Nanobody substitutions against a DUF5678 domain-containing protein

The target is a DUF5678 domain-containing protein from Gemmataceae.

Target sequence: MSAPDPSGPATATAAPPDPTPADADALFASAFWFDTHATAELIEPYRGMHVAILGEQIIDADSDKESLFRRLDAQDALPPYRVLIRYVPTEEEAWSGLW

Starting nanobody, numbered sequentially along the chain: QVQLVESGGGSVQAGGSLRLSCAASGSTSNVWGIGWFRQAPGKEREGVAALRLGGGRTYYADSVKGRFTVSLDNAKNTVYLQMNSLKPEDTALYYCAAYLRVRPGRFYDFDPQYWGQGTQVTVSA

The two are predicted to dock like this:
Amino acid sequence: MSAPDPSGPATATAAPPDPTPADADALFASAFWFDTHATAELIEPYRGMHVAILGEQIIDADSDKESLFRRLDAQDALPPYRVLIRYVPTEEEAWSGLW
Amino acid sequence: QVQLVESGGGSVQAGGSLRLSCAASGSTSNVWGIGWFRQAPGKEREGVAALRLGGGRTYYADSVKGRFTVSLDNAKNTVYLQMNSLKPEDTALYYCAAYLRVRPGRFYDFDPQYWGQGTQVTVSA
């Protein structure tokens, strides 16, 4: 009776990889930075817009999310999985519900 | 799909302590973290503290560092905010929210969601 032969470990390179734990930490850090530093002074110019955040900076913004994504996708130098997208509500939206 | 319920608020004098609870139920498979937020009258809702699930890393606003501690009880599916050395400026309605991983291309919509009704914290001088 022979023991089952465990398949040797496959070292496969996944084609586009999932975010690494480091990517997840960077995204979370950016999200929390925005949530703690996006005071009314910082966010007022962006009301009603989607903002792109890298590290602790707003690097681009647009009221049309698809236009924003197209501009960001055109920038090969931007690191994948590190750019956070957030919607900044209008004053009316911020007053109207759970914000 | 996730429900979050805050509790533990109340009134205390400056220098006092409170512990808030954020009990989670429902499907949590896409939750990357739990954040505590607060909103005082006439102000924007702001992040206070957060915990990334899976890694256990914690984050704090500068105004609360050293005074507030966020922690997780996996068995109860509950995140706590221990608030010590409370100040009148900590007075606010406190909320918890889930940081969800949205399925993206190269860029992430990584917004806090599933806000509860909040729990009031009042700190008198």

All structures and binding effects described here are computed predictions, not laboratory measurements.

The first mutant combines A50G and Y108K. Binder A50 in CDR2 rests on target F28 and F32, while Y108 in CDR3 lies against target P19, L27 and Y81 and pairs its backbone with V83 and I85. Scored against the target, the mutant shows no real change in predicted affinity. Glycine only grazes target F32, and lysine keeps just the backbone bond to I85. The lost contacts do not explain this tolerance. The starting design remains the parent sequence.

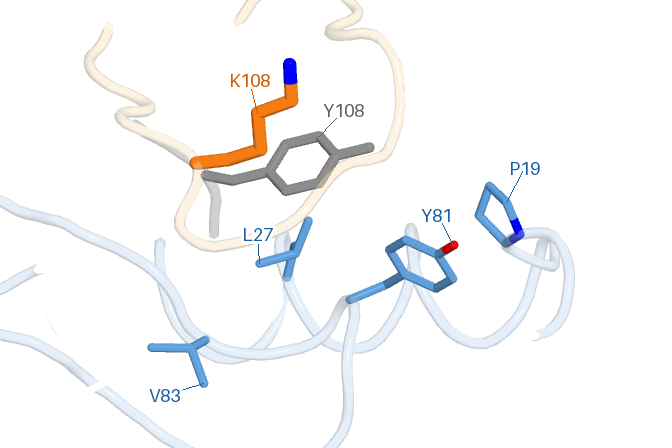
Y108K near target P19, L27, Y81 and V83, with the old side chain gray, the new one orange and target residues blue. Only one of the repeated predictions is pictured each time, with dashes for its possible hydrogen bonds; the text counts only contacts that most of the models share.

The next mutant carries Y99I and Y108F. Binder Y99 in CDR3 touches target F28 and A31 and hydrogen-bonds to D35, and Y108 lies on target P19, L27 and Y81. The predicted verdict is an impaired binder, with no reliable placement on the target. Since position 108 tolerated lysine, suspicion falls on Y99I, which removes both a ring and a hydroxyl.

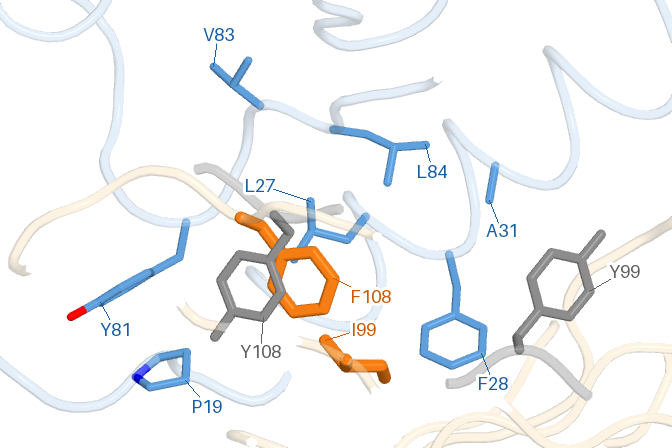
Y108F and Y99I with target P19, L27, F28, A31 and Y81.

R52H and P112L alter a CDR2 arginine that touches target F28 and forms a salt bridge with D25, and a CDR3 proline that skims target D35 and R86. With both applied, binding is expected to stay flat. Histidine contacts target A24, D25 and F28, and its hydrogen bond to D25 may replace the salt bridge. Leucine reaches target R86, which binder D111 releases. Neither substitution is kept.

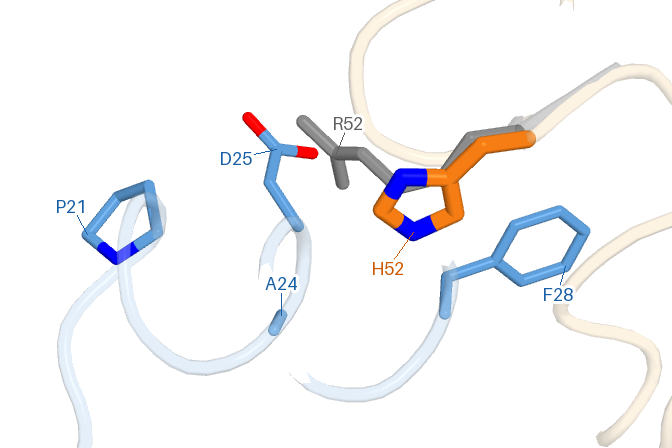
R52H beside target A24, D25 and F28.

Y59M and Y99W replace the binder tyrosines along a target helix, Y59 of CDR2 on F28, A29 and F32, and Y99 on F28, A31 and D35. The pair seems to hurt predicted binding badly, and the model finds no dependable pose. Tryptophan may be too bulky or miss the hydroxyl bond, but the lost ring at 59 could also contribute.

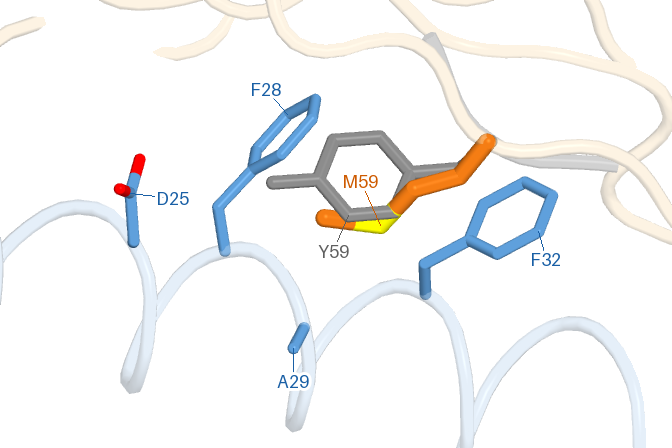
Y59M with target D25, F28, A29 and F32.

R106H and D109W remove CDR3 salt bridges, to target D73 and K65 respectively. R106 also bonds to the target backbone at L78 and Y81. This mutant shows a loss in predicted affinity. Histidine makes only glancing contacts, and although tryptophan settles on target F69 and I85, binder F107 and Y108 lose their hold on I85. A lost anchor and a crowded strand are both plausible causes.

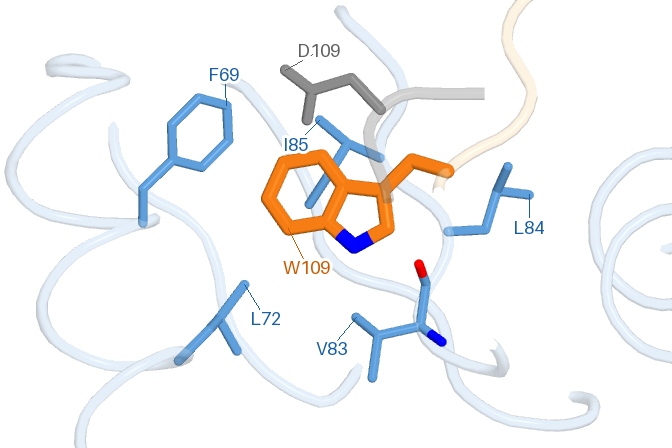
D109W near target F69, L72 and I85, with the old binder laid onto the new pose.

Y59F and Y99N revisit the tyrosines flanking target F28, with Y59 also on target F32 and Y99 bonded to D35. The computed verdict is a severely impaired binder, again without a trustworthy pose. Phenylalanine preserves the ring at 59, so the likelier cause is asparagine, too short to do the work of Y99.

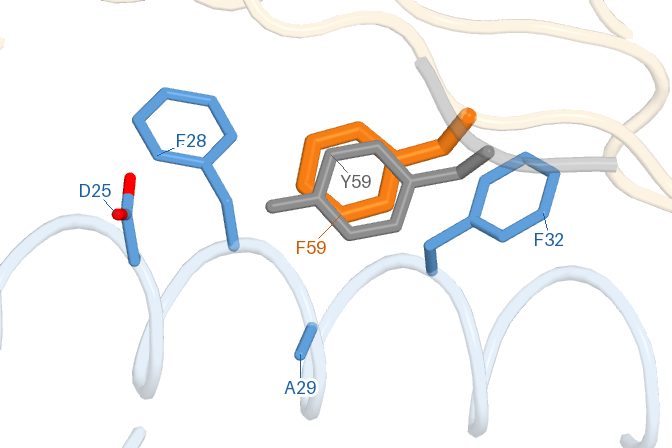
Y59F with target D25, F28, A29 and F32.

G33F, F107M and F110I come together. Binder G33 in CDR1 grazes target F28. In CDR3, F107 covers target L72, D73, V83 and I85, and F110 covers L27, F28, A31 and L84. Binding is predicted to go down. The new F33 meets target F28 while binder R52 loses it, suggesting crowding. M107 retains only target L72 and V83, and I110 keeps L84 and the backbone bond to R86. Any of these could contribute.

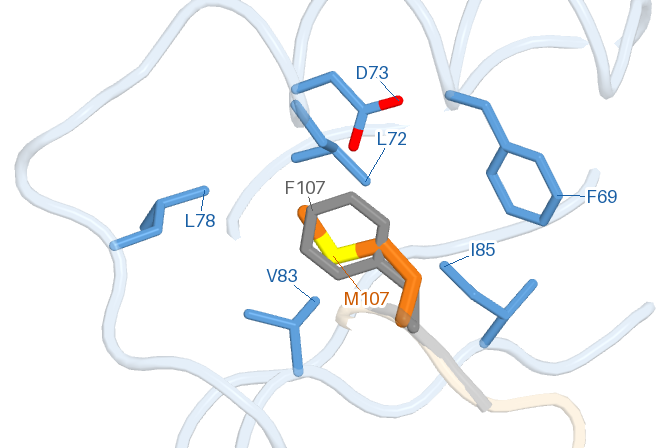
F107M among target F69, L72, D73, V83 and I85.

D109S, on its own, replaces the binder aspartate paired with target K65. It seems to help predicted binding. Serine hydrogen-bonds to the backbone of target I85, binder P104 reaches target F69, and binder R101 forms a salt bridge with D18, though some contacts elsewhere fade. A small neutral hydroxyl probably suits the edge of this hydrophobic strand better than a carboxylate. This mutant becomes the parent sequence.

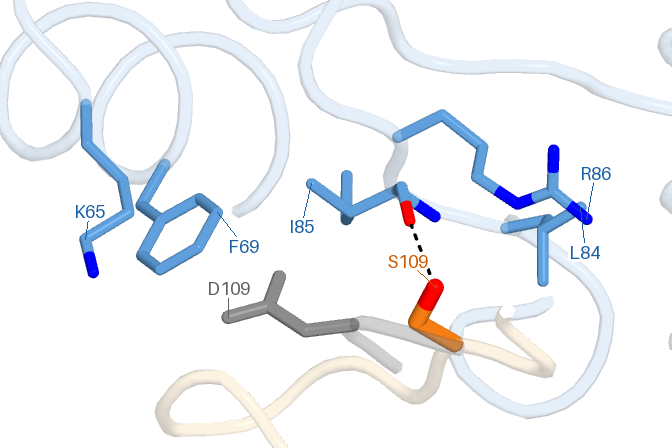
D109S with target K65, F69, I85 and R86.

G33Y and F107P change the glycine beside target F28 and the ring now spanning target F69, L72, D73, P80, V83 and I85. The model predicts a loss in affinity. Tyrosine touches target F28 and bonds to D25, but binder R52 again leaves F28. Proline contacts only target Y81, so an emptied hydrophobic site probably adds to any crowding at 33.

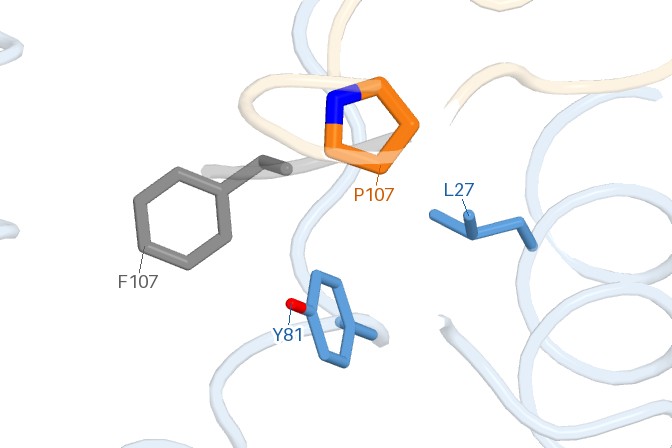
F107P near target L27 and Y81, with the old binder laid onto the new pose.

L53N and D111K replace a CDR2 leucine touching target M1 and A3 and the CDR3 aspartate paired with target R86. The predicted verdict is an equivalent binder. Asparagine has no lasting contact, while lysine lies along target R86 and W99 and bonds to the latter's backbone. Tolerance of a charge reversal suggests that this salt bridge is dispensable. The parent sequence stands.

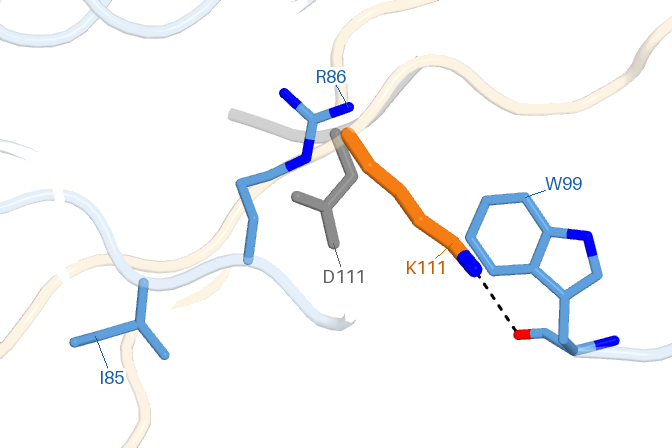
D111K with target I85, R86 and W99.

P104L and F107Y both lie in CDR3, where P104 touches target F69 and F107 fills the site between target F69, L72, D73, P80, V83 and I85. With these applied, binding is expected to go up. Leucine adds contact with target I85. Tyrosine keeps the ring's contacts and hydrogen-bonds to the side chain and backbone of target D73. Added nonpolar cover and a well-partnered hydroxyl could each help, and both enter the parent sequence.

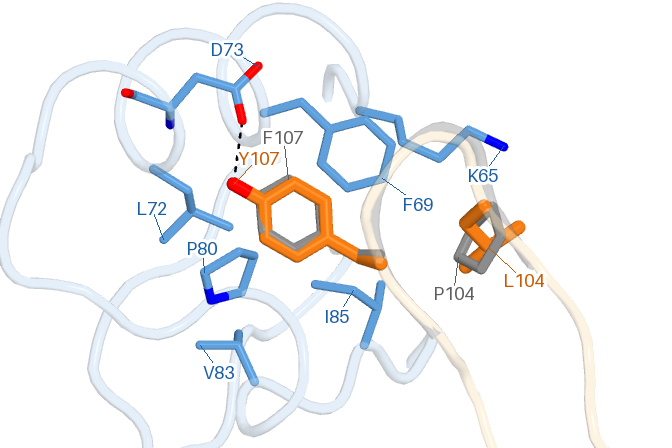
F107Y and P104L with target F69, L72, D73, P80, V83 and I85.

G55S and F110V alter a CDR2 glycine with no lasting contact and a ring resting on target L27, F28 and L84. The pair seems to help modelled binding. Serine brushes target D25. Valine sits on target A31 and L84 and keeps the backbone bond to R86, while binder W32 picks up L27. A compact residue may let the loop settle better, though its share cannot be separated from serine's. Both are carried forward.

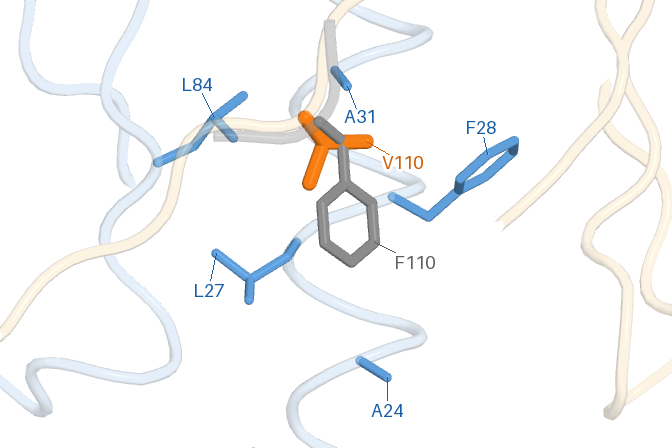
F110V with target L27, F28, A31 and L84.

I34V shortens a CDR1 residue that has no steady contact with the target. Predicted affinity is essentially unchanged. Valine also stays off the interface, which probably explains the result, and the parent sequence keeps isoleucine.

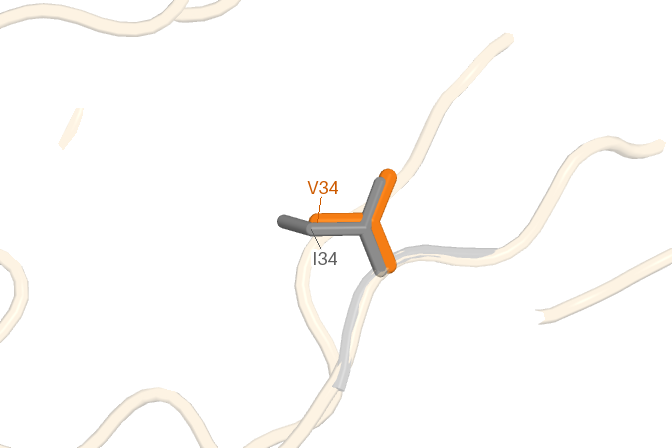
I34V, with no target residue close enough to be drawn.

Y99R and S109R replace the tyrosine on target F28, A31 and D35 and the serine bonded to the backbone of target I85. The computed verdict is a greatly impaired binder. R99 forms a salt bridge with target D35 but loses A31 and brings positive charge close to target R86. R109 leans on I85 without serine's bond, and binder V110 loses its backbone bond to R86. Repulsion and disturbed strand pairing may both be involved.

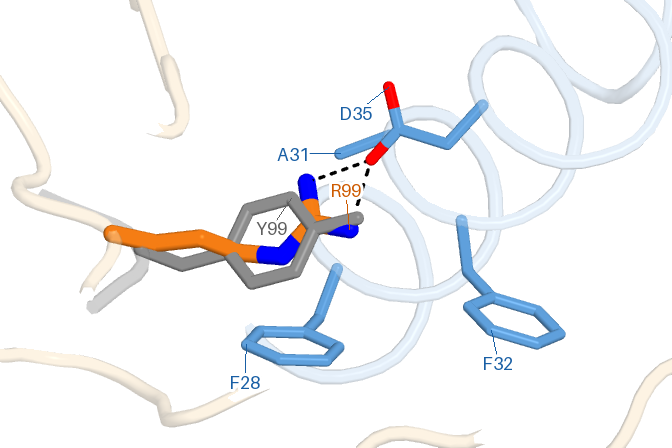
Y99R with target F28, A31, F32 and D35.

R57N and R103L remove a CDR2 salt bridge to target D25 and a CDR3 arginine resting on target P16. Binding is predicted to stay level. Leucine still touches P16, and as asparagine drifts from D25, binder S55 bonds to it, perhaps compensating. Neither substitution is retained.

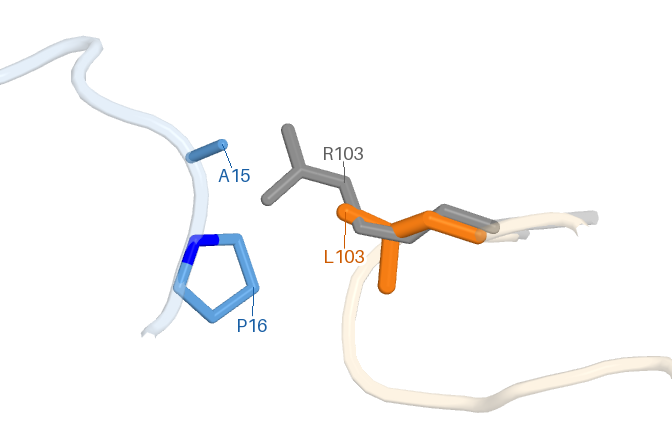
R103L beside target A15 and P16.

W32F, R101I and D111T form the next mutant. Binder W32 in CDR1 touches target P19, A24 and L27, while R101 and D111 in CDR3 form salt bridges with target D18 and R86. The combination seems to help predicted binding. The smaller ring rests on target A24 and F28, isoleucine skims P19 and L27, and threonine stays against R86. Binder S55 bonds to target D25 as the R57 salt bridge lapses. Closer fit may outweigh exposed charge pairs, but no substitution is isolated. All three join the parent sequence.

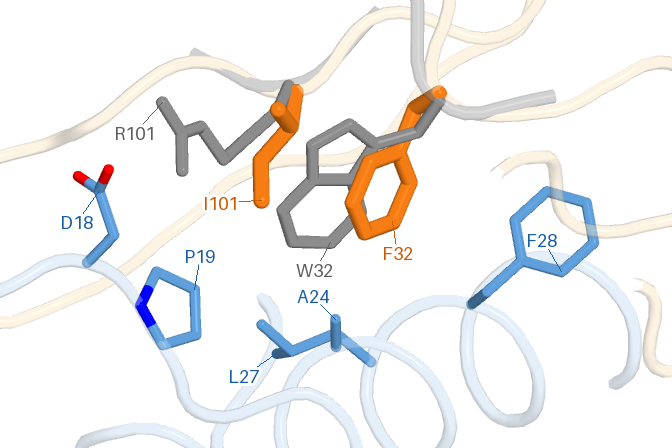
W32F and R101I with target D18, P19, A24, L27 and F28.

A50G, R52Y and P112K change the alanine on target F28 and F32, the arginine that touches target A24 and F28 and pairs with D25, and the proline near target D35 and R86. The mutant shows a loss in computed affinity. Glycine only skims the target rings, and tyrosine keeps the packing without bonding to D25. Lysine pairs with target D35 but approaches the like-charged R86. Since A50G was tolerated earlier, the other substitutions are the stronger suspects.

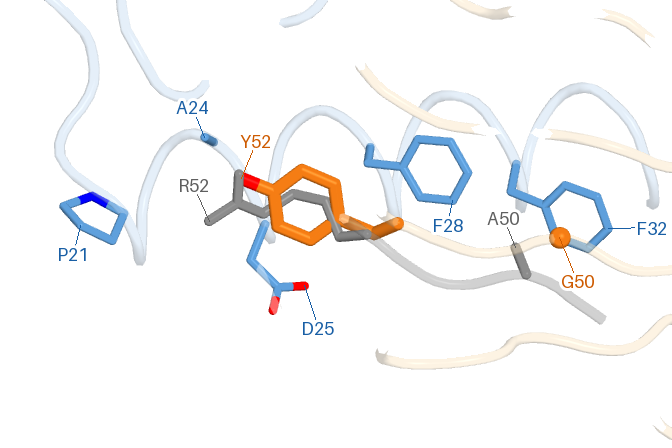
R52Y and A50G with target A24, D25, F28 and F32.

F32Y, R52S and Y99F all border target F28. Binder F32 also touches target A24, R52 pairs with D25, and Y99 bonds to D35. The predicted verdict is an impaired binder. Y32 and S52 both hydrogen-bond to target D25, but F99 retains only F28. Losing the hydroxyl bond to D35 would fit the other results at 99, although the shortened side chain at 52 may also matter.

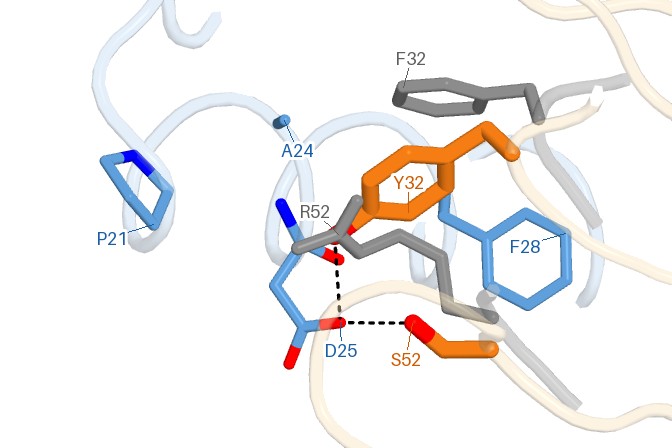
F32Y and R52S with target A24, D25 and F28.

G33I alone replaces the binder glycine that grazes target F28. Binding is expected to go down. Isoleucine contacts F28, but binder F32 loses target A24, and R52 loses its packing on A24 and D25. The added bulk appears to displace its neighbours, consistent with the phenylalanine and tyrosine mutants here.

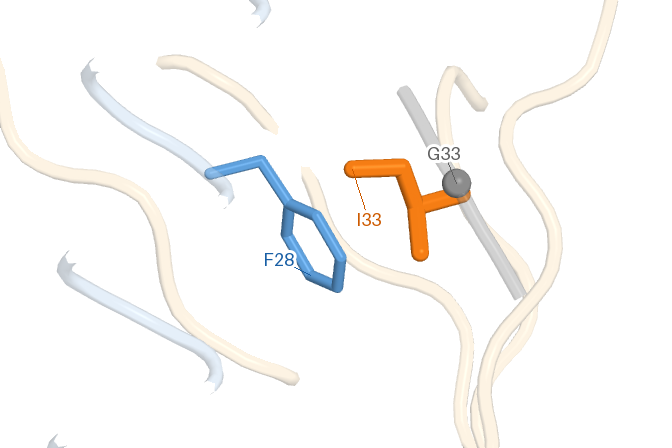
G33I beside target F28.

The best design carries W32F, G55S, R101I, P104L, F107Y, D109S, F110V and D111T. It is predicted to bind far better than the start, with a confidently modelled interface.

Final sequence: QVQLVESGGGSVQAGGSLRLSCAASGSTSNVFGIGWFRQAPGKEREGVAALRLGSGRTYYADSVKGRFTVSLDNAKNTVYLQMNSLKPEDTALYYCAAYLIVRLGRYYSVTPQYWGQGTQVTVSA

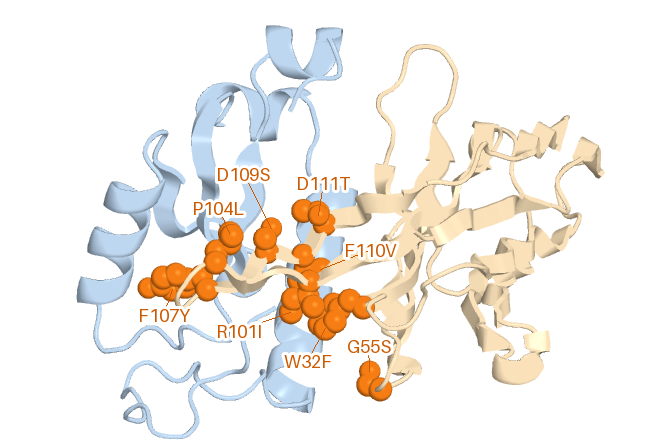
The whole final complex, with the target pale blue, the binder pale orange and side chains that differ from the start as orange spheres.

The predictions favor a binder that covers two neighbouring surfaces. Along the target helix from A24 to D35, binder F32, A50, R52, Y59 and Y99 surround target F28. Tyrosine is the safest choice at 99, offering a ring for F28 and a hydroxyl for D35. Every mutant replacing it fares worse, though each carries other substitutions. Position 52 appears to suit a sizeable hydrogen-bond donor facing target D25, arginine or histidine, with S55 in support. Position 33 is best left as glycine. The need for tyrosine at 59 is unresolved, because it only changes alongside 99.

On the target strand from V83 to R86 and the adjoining F69, L72 and D73, the predictions favor leucine at binder 104, arginine at 106 and an aromatic ring at 107, preferably tyrosine with its hydroxyl toward D73. Binder 108 to 110 bond to the target strand, with a small polar serine favored at 109 and a compact valine fitting at 110. Of the retained substitutions, only D109S shows its predicted benefit in isolation.

The models argue against bulk at binder 33 and 109, loss of the ring at 107, and positive charge at 99 or 112 near target R86, although lysine at 111 is tolerated. Salt bridges from binder 57, 101, 109 and 111 appear expendable, and close packing with well-placed hydrogen bonds is the better guide to predicted binding.